# Refining a nanobody against a Halolactibacillus DUF3006 protein

Target, a DUF3006 domain-containing protein from Halolactibacillus (possibly one domain of it): MKTVAVIDRFSDQDTAVILVESVQKEFVVKQAELPQEAKPNDYLDVEIIGQTLRIIGINHEETSSRKTSIQDKMAKLRAKNSGVSRRRR

Starting binder, a 116-residue nanobody: EVKLVESGGGLVQPGGSLRLSCAASGSIFFLFAIGWYRQTPGKQRDLVADIVNGVGINYGDSVKGRFTISRDNTKNTVYLQMNSLKPEDTAVYYCYGLTFLGDEYWGQGTQVTVSS

Modelled complex:
């Protein structure tokens, strides 16, 4: 099954935790299996084969889109109560 | 379906303590952010405390040192310990969750009233 995943974090020196929302599972992989430029909070194209995760590559479009959406929502939540909204809707 | 359910609100005297709980139900396991916001009538919601992936724990300036947020992974629950409560802390407190897919969830709100 091909789906999108997110890098939650790097753990210790050689592993990473990958979250796959579509199956509600986390996977632990070697960092060497990741594209060289992959970072926490990057989104990946992945394939689930049985109980294993195959990393296809960084999904740059999803990474950009999700980071922007999440940042916008966090910014709206974190806006101080100034009495006058300065943020566009 | 995912729901956030708050509990623990109530009436307390200044200087007192309360502990709020927020339990997530359903399949919500991968939260980018979870925490507490509060609202007084006629004002916008303000950050009280949250836990944000990649950032850690954050507090609003007015509650630092008095409030503590924590998470119990075994019960899929987040807590807000509120100490040294002041009348200014009177508000409806909402649990908030944001998934890695960008979906937002709000609880129903629980009233906290600090009155002498």
């Amino acid at each position: 099954m091909k789906t999108v995943a997110v890098i939650d974090r790097f753990s210790d020196q050689d592993t990473a935790v990958i979250l796959v929302e579509s199956v509600q599972k986390e996977f632990v992989v070697k960092q060497a299996e990741l594209p060289q430029e992959a970072k926490p909070n990057d989104y990946l194209d992945v394939e689930i084969i049985g109980q294993t995760l195959r990393i296809i590559g960084i999904n740059h479009e999803e990474t950009s889109s999700r980071k922007t959406s999440i940042q916008d929502k966090m910014a709206k939540l974190r806006a101080k109560n100034s009495g006058v909204s300065r943020r566009r809707r | 379906e995912v729901k956030l359910v708050e509990s623990g609100g109530g009436l307390v005297q200044p200087g007192g303590s309360l502990r709020l709980s927020c339990a997530a139900s359903g399949s919500i396991f991968f939260l980018f952010a979870i925490g507490w916001y509060r609202q007084t009538p006629g004002k916008q919601r303000d950050l009280v405390a949250d836990i944000v992936n990649g950032v850690g724990i954050n507090y609003g300036d007015s509650v630092k040192g008095r409030f503590t947020i924590s998470r119990d992974n075994t019960k899929n629950t987040v807590y807000l310990q509120m100490n040294s409560l002041k009348p200014e802390d009177t508000a409806v407190y909402y649990c908030y969750g944001l998934t890695f897919l960008g979906d937002e969830y709000w609880g129903q709100g629980t009233q906290v009233t600090v009155s002498s």

The site has two parts. The target's strands present nonpolar and aromatic side chains, including Val6, Leu19 and Tyr43, among polar ones such as Gln24 and Asn41. A helical stretch presents Ile70, Met74 and Leu77 among the positive charges of Arg66, Lys73 and Arg78. The nanobody's CDR1, CDR2 and CDR3 loops each reach both parts, and its framework lies against the helical stretch.

All structures and binding effects described here are computed, and none has been measured. Residues are numbered sequentially along each chain, not by an antibody scheme. Substitutions are always in the binder, and each variant is compared with the reference, the best design up to that point.

## 1. F100T

With F100T in CDR3, predicted binding is weaker. In the reference, Phe100 rests on target Val6 and Leu19 while its backbone hydrogen-bonds to target Tyr43. The variant has no reliable modelled pose. Threonine is short and partly polar, so it probably cannot cover the nonpolar surface that the ring does.

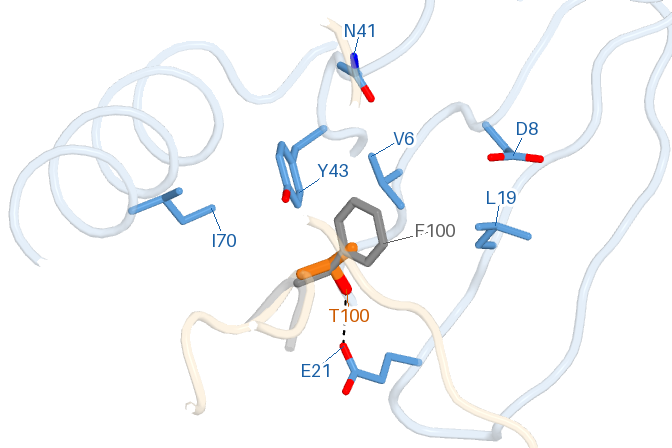
F100T beside target Val6, Leu19 and Tyr43, with the old side chain in gray, the new one in orange and target residues in blue. Each close-up shows one of several predicted models, with close polar atoms joined by dashes; the text counts only contacts that most of the models share.

## 2. E104W

E104W, also in CDR3, leaves predicted binding about the same. Glu104 lies against target Lys73, and tryptophan keeps that contact while extending to target Leu77. Framework Leu47 picks up target Asn81, but framework Tyr37 loses Leu77. The gains and losses may cancel, and the reference keeps Glu104.

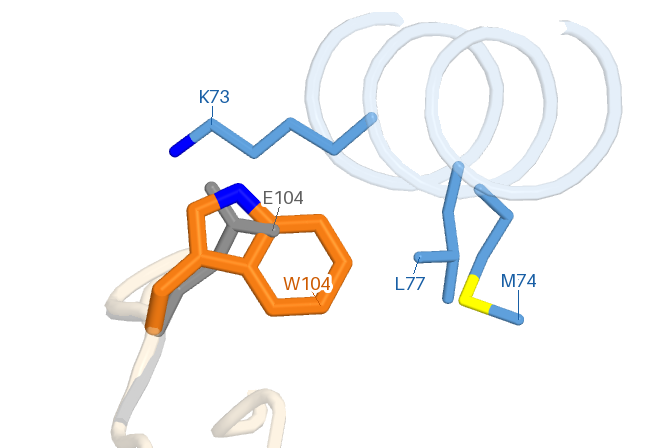
E104W with target Lys73, Met74 and Leu77.

## 3. N53I + T99F + L101Y + G102L

Predicted binding weakens with N53I + T99F + L101Y + G102L. In the reference, CDR2 Asn53 hydrogen-bonds to target Asn41, an interaction that an isoleucine side chain cannot make. In CDR3, Thr99 grazes target Ile70, Leu101 contacts target Glu21 and Arg66, and the Gly102 backbone bonds to target Lys73. Enlarging three nearby residues may crowd the loop, but the variant's pose is too uncertain to show this.

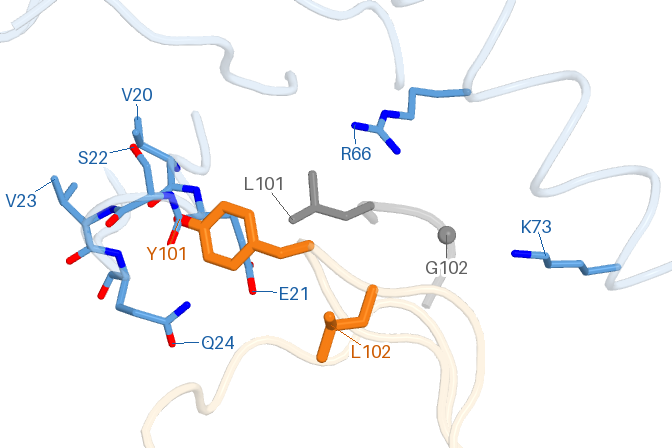
L101Y and G102L near target Glu21, Arg66 and Lys73, with the variant laid onto the earlier design's pose.

## 4. F32L + N53D + Y96S + F100V

The combination F32L + N53D + Y96S + F100V gives much weaker predicted binding. It removes three rings from nonpolar target partners: CDR1 Phe32 from Ile70, CDR3 Tyr96 from Leu77, and Phe100 from Val6 and Leu19. It also puts a charge on the residue that bonds to target Asn41. No dependable pose emerges, and although lost nonpolar coverage is a plausible cause, the four effects cannot be separated.

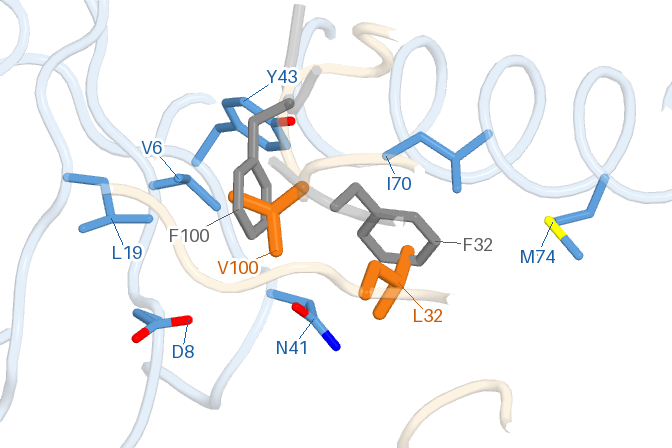
F100V and F32L with target Val6, Leu19, Tyr43 and Ile70.

## 5. L98I

L98I in CDR3 makes predicted binding much stronger. Leu98 sits against target Lys73 and Met74, and isoleucine adds target Ile70. Elsewhere, binder Phe32 gains target Met74, Phe100 settles against target Tyr43, and Asn53 adds a backbone hydrogen bond to target Asn41.

Isoleucine is the same size as leucine but branches closer to the backbone. That small change of shape appears to seat this binder better on both parts of the site. The variant becomes the reference.

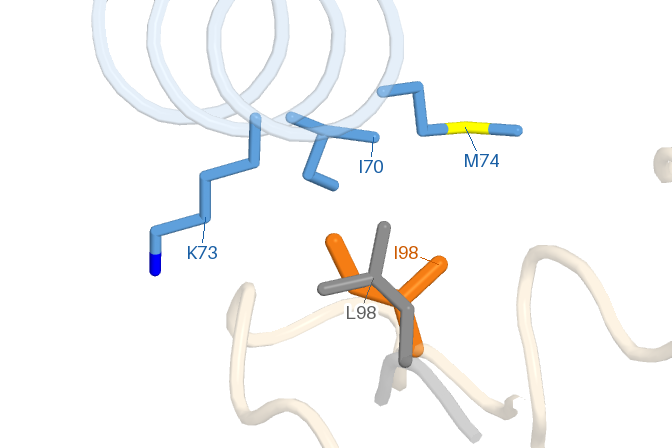
L98I with target Ile70, Lys73 and Met74.

## 6. S27D + D50G + F100S + E104T

For S27D + D50G + F100S + E104T, predicted binding is far weaker. CDR1 Ser27 only brushes target Gln24, but the other substitutions remove more: the salt bridge from CDR2 Asp50 to target Arg78, the Phe100 ring, and the glutamate beside target Lys73. The complex cannot be modelled with confidence. Variant 1 suggests that losing the ring contributes, without showing how much.

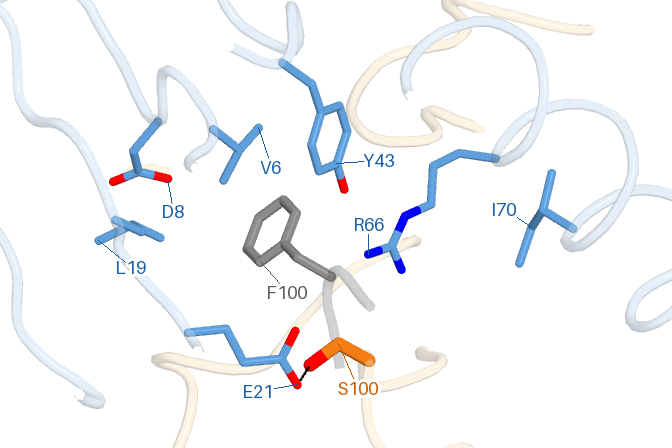
F100S with target Val6, Leu19 and Tyr43.

## 7. F30L

Predicted binding is much weaker with F30L in CDR1. Phe30 spreads across target Leu19, Val20, Glu21, Gln24 and Lys25, whereas the leucine variant has no trustworthy pose. Leucine is still hydrophobic, so this reference seems to depend on the reach and flat face of the ring.

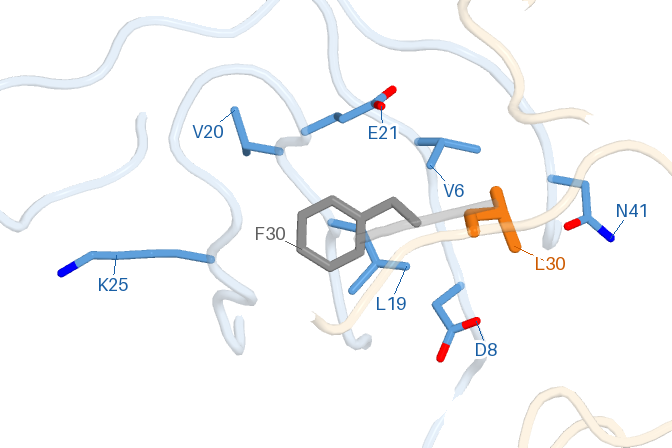
F30L with target Leu19, Val20, Glu21 and Lys25.

## 8. A33W + D50Q + V52I + L101Q

A33W + D50Q + V52I + L101Q sharply weakens predicted binding. CDR1 Ala33, which touches target Met74, becomes the bulkiest of residues, and Asp50 loses the charge that pairs with target Arg78. CDR2 Val52, at the fringe of those two target residues, grows slightly, while position 101 turns polar beside target Glu21 and Arg66. Crowding and the lost charge could both matter, but no firm pose is available to test either idea.

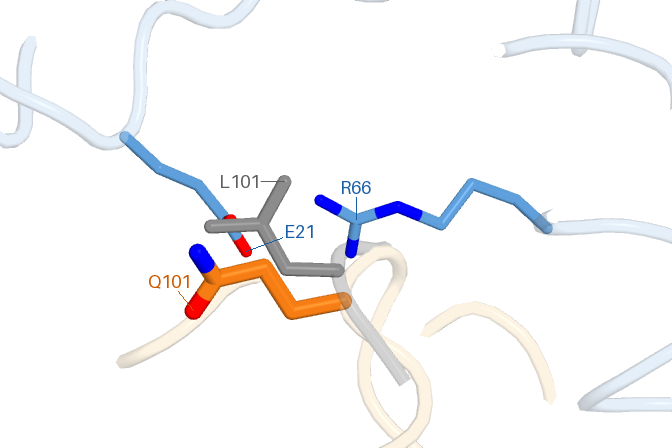
L101Q with target Glu21 and Arg66.

## 9. F29R

F29R in CDR1 results in weaker predicted binding. Phe29 makes only a glancing contact with target Gln24, and arginine forms a salt bridge with target Glu26. However, binder Asn53 loses a hydrogen bond to the backbone of target Asp8. An exposed salt bridge competes with water and often yields little, so it may not repay that loss.

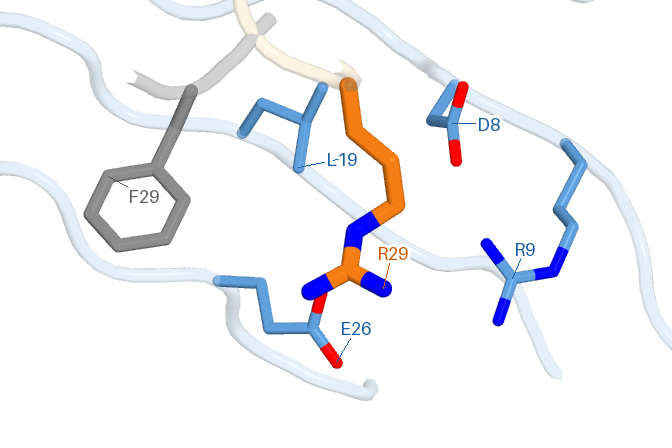
F29R with target Asp8, Arg9 and Glu26, the old binder laid onto the new pose.

## 10. Y96R

Y96R in CDR3 weakens predicted binding. Like tyrosine, arginine lies on target Leu77, and it adds a hydrogen bond to the backbone of target Lys73. Binder Val52 and Asn58 also gain contacts with target Met74 and Arg78, respectively. Across the site, though, Asn53 loses its backbone bond to target Asn41 and Phe100 no longer packs against target Tyr43. The binder may be shifting toward the helix at the expense of the strands.

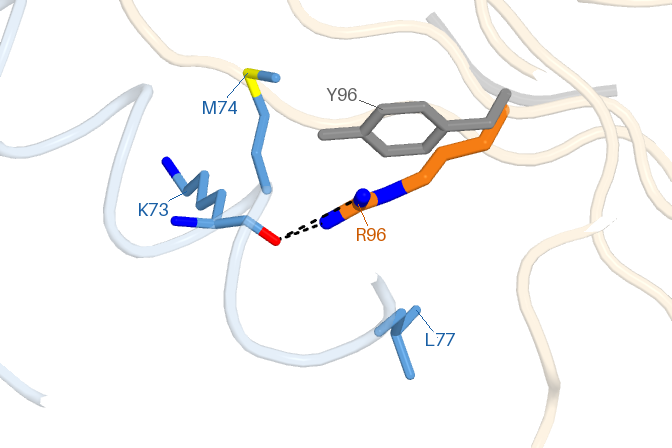
Y96R with target Lys73, Met74 and Leu77.

## 11. S27W

With S27W in CDR1, predicted binding becomes far weaker. Tryptophan turns a marginal contact with target Gln24 into a fuller one, and binder Asn53 gains a hydrogen bond to target Asp8. These contacts do not explain the outcome.

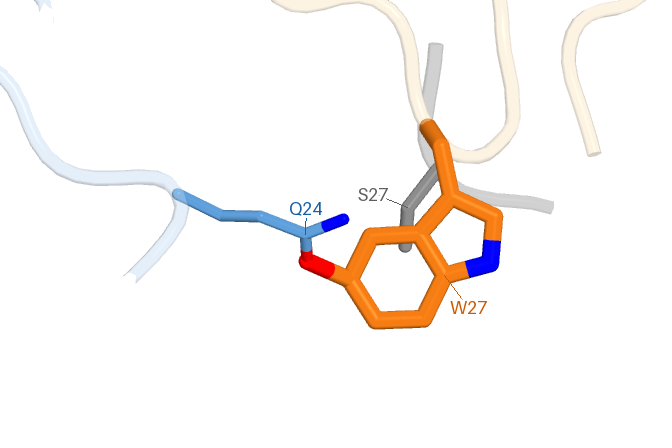
S27W beside target Gln24.

## 12. G102A

Predicted binding is stronger with G102A in CDR3. Alanine keeps the backbone hydrogen bond to target Lys73 and places its methyl group against target Ser69. It probably fills a small gap, and it may also stiffen the loop, since alanine allows fewer backbone conformations than glycine. This variant, carrying L98I + G102A, becomes the reference.

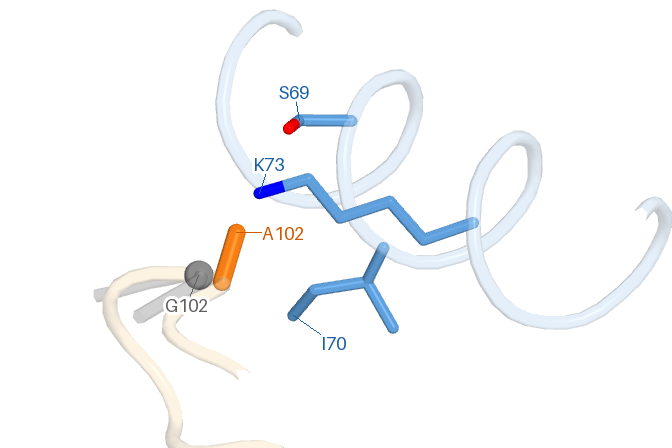
G102A with target Ser69, Ile70 and Lys73.

## 13. A33I

A33I in CDR1 leads to much weaker predicted binding. Isoleucine retains alanine's contact with target Met74 and adds target Ile70. Yet binder Phe30 loses target Val20, Phe32 loses Met74, and Ala102 loses target Ser69. The larger side chain seems to act as a wedge, touching more of the target itself while lifting other residues away.

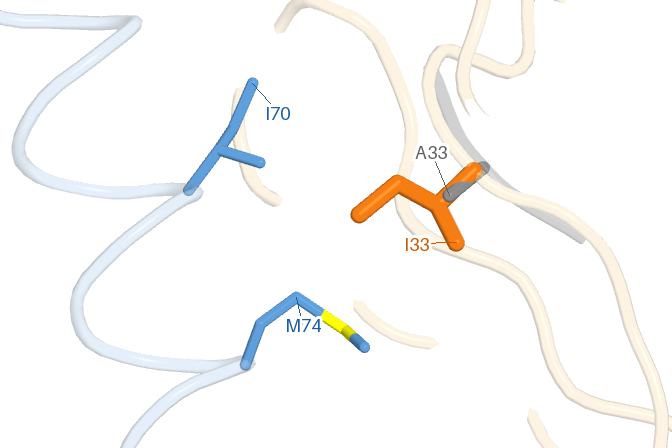
A33I with target Ile70 and Met74.

## 14. I28L + A33L + D50N + A102T

Predicted binding drops steeply with I28L + A33L + D50N + A102T. CDR1 Leu28 stays on target Gln24 and adds a backbone bond to it, and Leu33 stays on target Met74. Thr102 hydrogen-bonds to target Ser69 and extends to target Arg66 and Ile70.

On the other side of the balance, Asn50 has no stable partner in place of the salt bridge to target Arg78. Binder Phe32 and Ile98 both lose Met74, and Ile98 also loses Ile70. This resembles the wedging suspected in variant 13, although no substitution is isolated here.

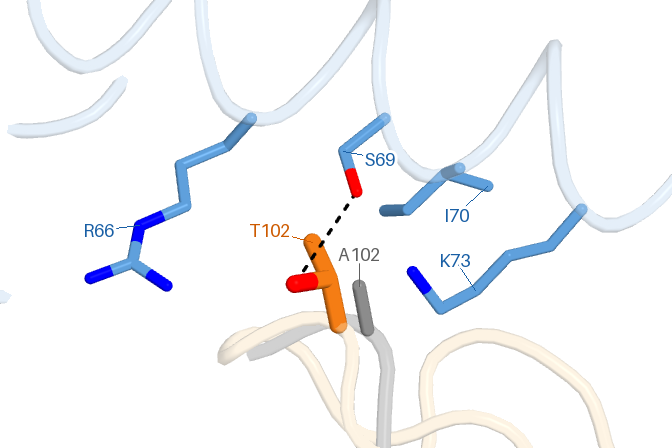
A102T with target Arg66, Ser69, Ile70 and Lys73.

## 15. F29S + F32Y + I98L + F100N

F29S + F32Y + I98L + F100N gives far weaker predicted binding. Phe29 has no consistent target partner in this reference, but Phe32 touches target Asn41, Ile70 and Met74, and Ile98 lies along the target helix. Asparagine at 100 replaces the ring on target Val6, Leu19 and Tyr43 with a small amide. As in the earlier variants lacking that ring, the pose is unresolved, though the other substitutions may share responsibility.

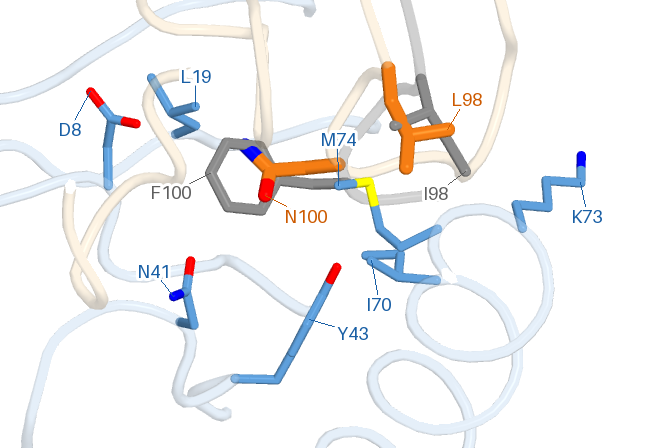
F100N and I98L with target Leu19, Tyr43, Ile70, Lys73 and Met74.

## 16. F29R

On the reference that now contains Ala102, F29R makes predicted binding weaker. Arginine again pairs with target Glu26, but it also approaches the like charge of target Arg9. Binder Asn53 gains a bond to target Asp8 while losing one to that residue's backbone and its own backbone bond to target Asn41. Binder Thr99 gains target Glu21, and Phe32 loses Asn41. Both arginine variants thus disturb the bonds around Asn53, and repulsion may add to the cost here.

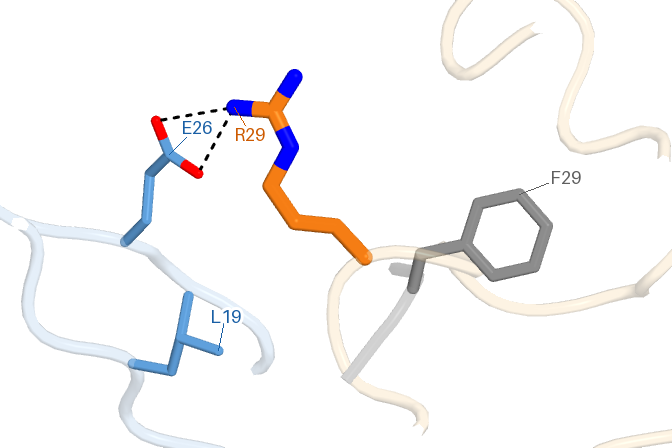
F29R with target Leu19 and Glu26.

## 17. F30L

When F30L is made in the Ala102 reference, predicted binding is much weaker. This time the contacts can be read: leucine keeps target Glu21 and Gln24 but gives up Leu19, Val20 and Lys25. Binder Phe32 loses target Asn41, and Asn53 loses hydrogen bonds to Asn41 and the target Asp8 backbone. With nothing else changed, the smaller residue apparently leaves the strands poorly covered.

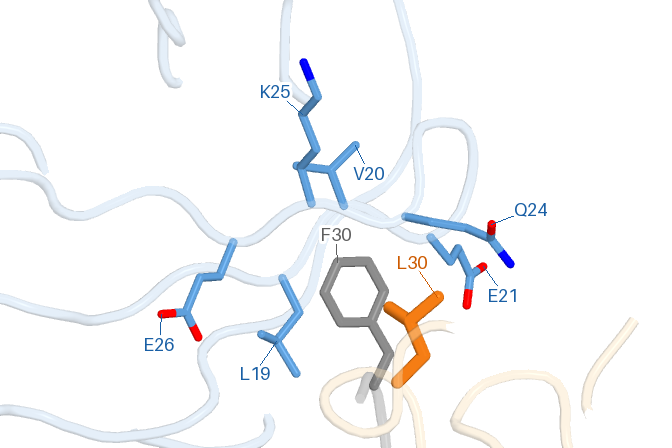
F30L with target Leu19, Val20, Glu21, Gln24 and Lys25.

## 18. F30K + N53M + I98Y + L101Y

Much weaker predicted binding follows from F30K + N53M + I98Y + L101Y. A flexible, charged lysine replaces the ring on target Leu19 and Val20, and methionine removes the amide of Asn53, a residue bonded to target Asp8 and Asn41. Tyrosines add bulk at 98, against the target helix, and at 101, beside target Glu21. The modelled placement is uncertain, so no single cause can be assigned.

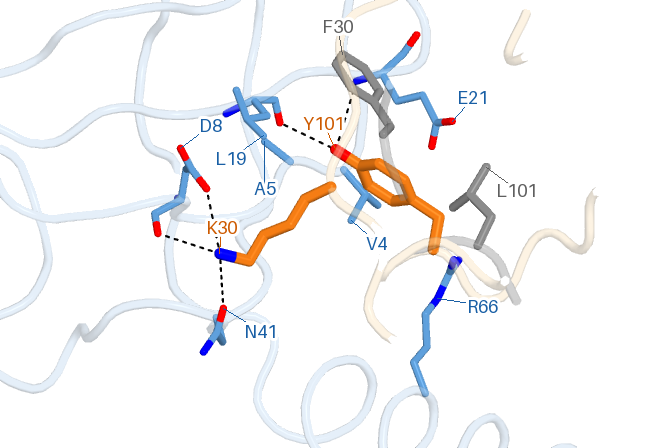
F30K and L101Y with target Val4, Leu19, Glu21 and Arg66.

## 19. F30L + L31F + I98L + L101F

With F30L + L31F + I98L + L101F, predicted binding is stronger, and the variant becomes the reference. Leu101 touches target Glu21 and bonds through its backbone to target Arg66. Phe101 keeps both interactions and also packs against target Val4, Ala5, Val6, Leu19, Val20, Tyr43 and Arg66.

Leu30 retains only target Gln24, CDR1 position 31 has no lasting contact before or after, and Leu98 holds the same three helical partners as isoleucine. Binder Phe29 gains target Glu26 and Leu47 gains target Arg78. Against this, Phe32 loses target Asn41 and Met74, Asn53 loses its bond to the target Asp8 backbone, and binder Asp103 nears the like charge of target Glu21.

Phe101 seems to take over the coverage of Leu19 and Val20 from Phe30, which would explain why F30L is tolerated here but not alone. This remains an inference, because L101F is never tested by itself.

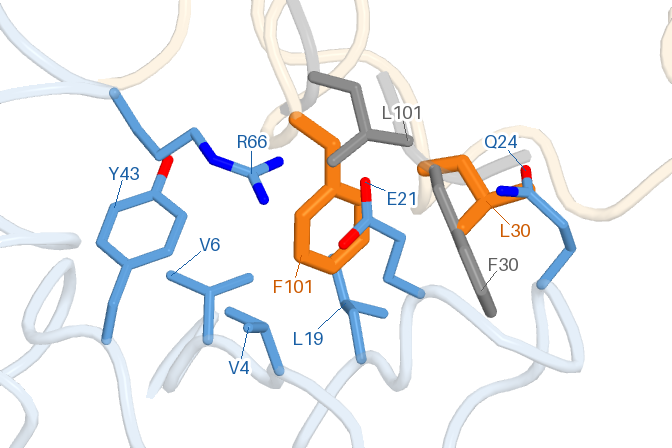
L101F and F30L with target Val4, Val6, Leu19, Glu21, Gln24, Tyr43 and Arg66.

## What the target asks of a binder

Variant 19 is the best design overall: EVKLVESGGGLVQPGGSLRLSCAASGSIFLFFAIGWYRQTPGKQRDLVADIVNGVGINYGDSVKGRFTISRDNTKNTVYLQMNSLKPEDTAVYYCYGLTFFADEYWGQGTQVTVSS

It differs from the start by F30L + L31F + L101F + G102A, with position 98 back at leucine. Its predicted binding is much stronger than that of the starting nanobody, and its interface is modelled with confidence.

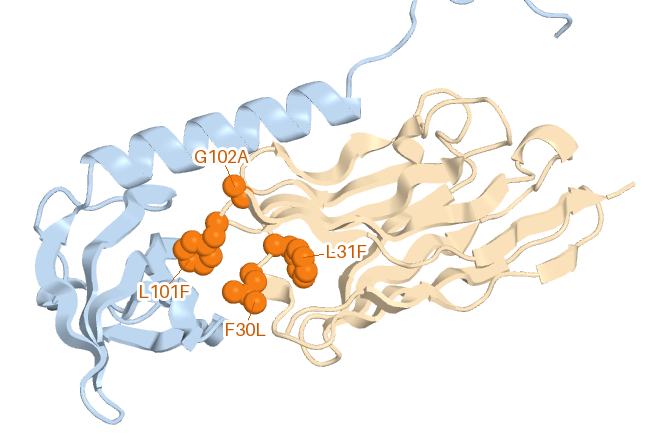
The final complex, with the target in pale blue, the binder in pale orange and the side chains that differ from the start as orange spheres.

On the strands, the predictions favor aromatic cover for target Val6, Leu19, Val20 and Tyr43. Binder Phe100 is present in every improved design, supported by a second phenylalanine at either 30 or 101. Tyrosine at 101 appears only in combinations with weaker predicted binding, so its own effect is unknown.

Along the target helix, they favor a close fit: alanine at binder position 33 against Met74, alanine at 102 against Ser69, and a branched aliphatic residue at 98. Isoleucine is clearly preferred there in the starting design, while leucine serves in the final one. Binder Phe32 covers target Ile70, and Tyr37, Tyr96 and Trp106 surround target Leu77.

The favored designs also keep binder Asp50 paired with target Arg78 and Asn53 bonded to target Asn41, though neither position is varied alone. Backbone hydrogen bonds from binder positions 100, 101 and 102 hold CDR3 to target Tyr43, Arg66 and Lys73.

The predictions argue against small or polar residues at 100, extra bulk at 33, tryptophan at 27, arginine at 29 or 96, and removing Phe30 without other cover for the strands. A new contact is worth little if it displaces existing ones, so each substitution is best judged across the whole interface.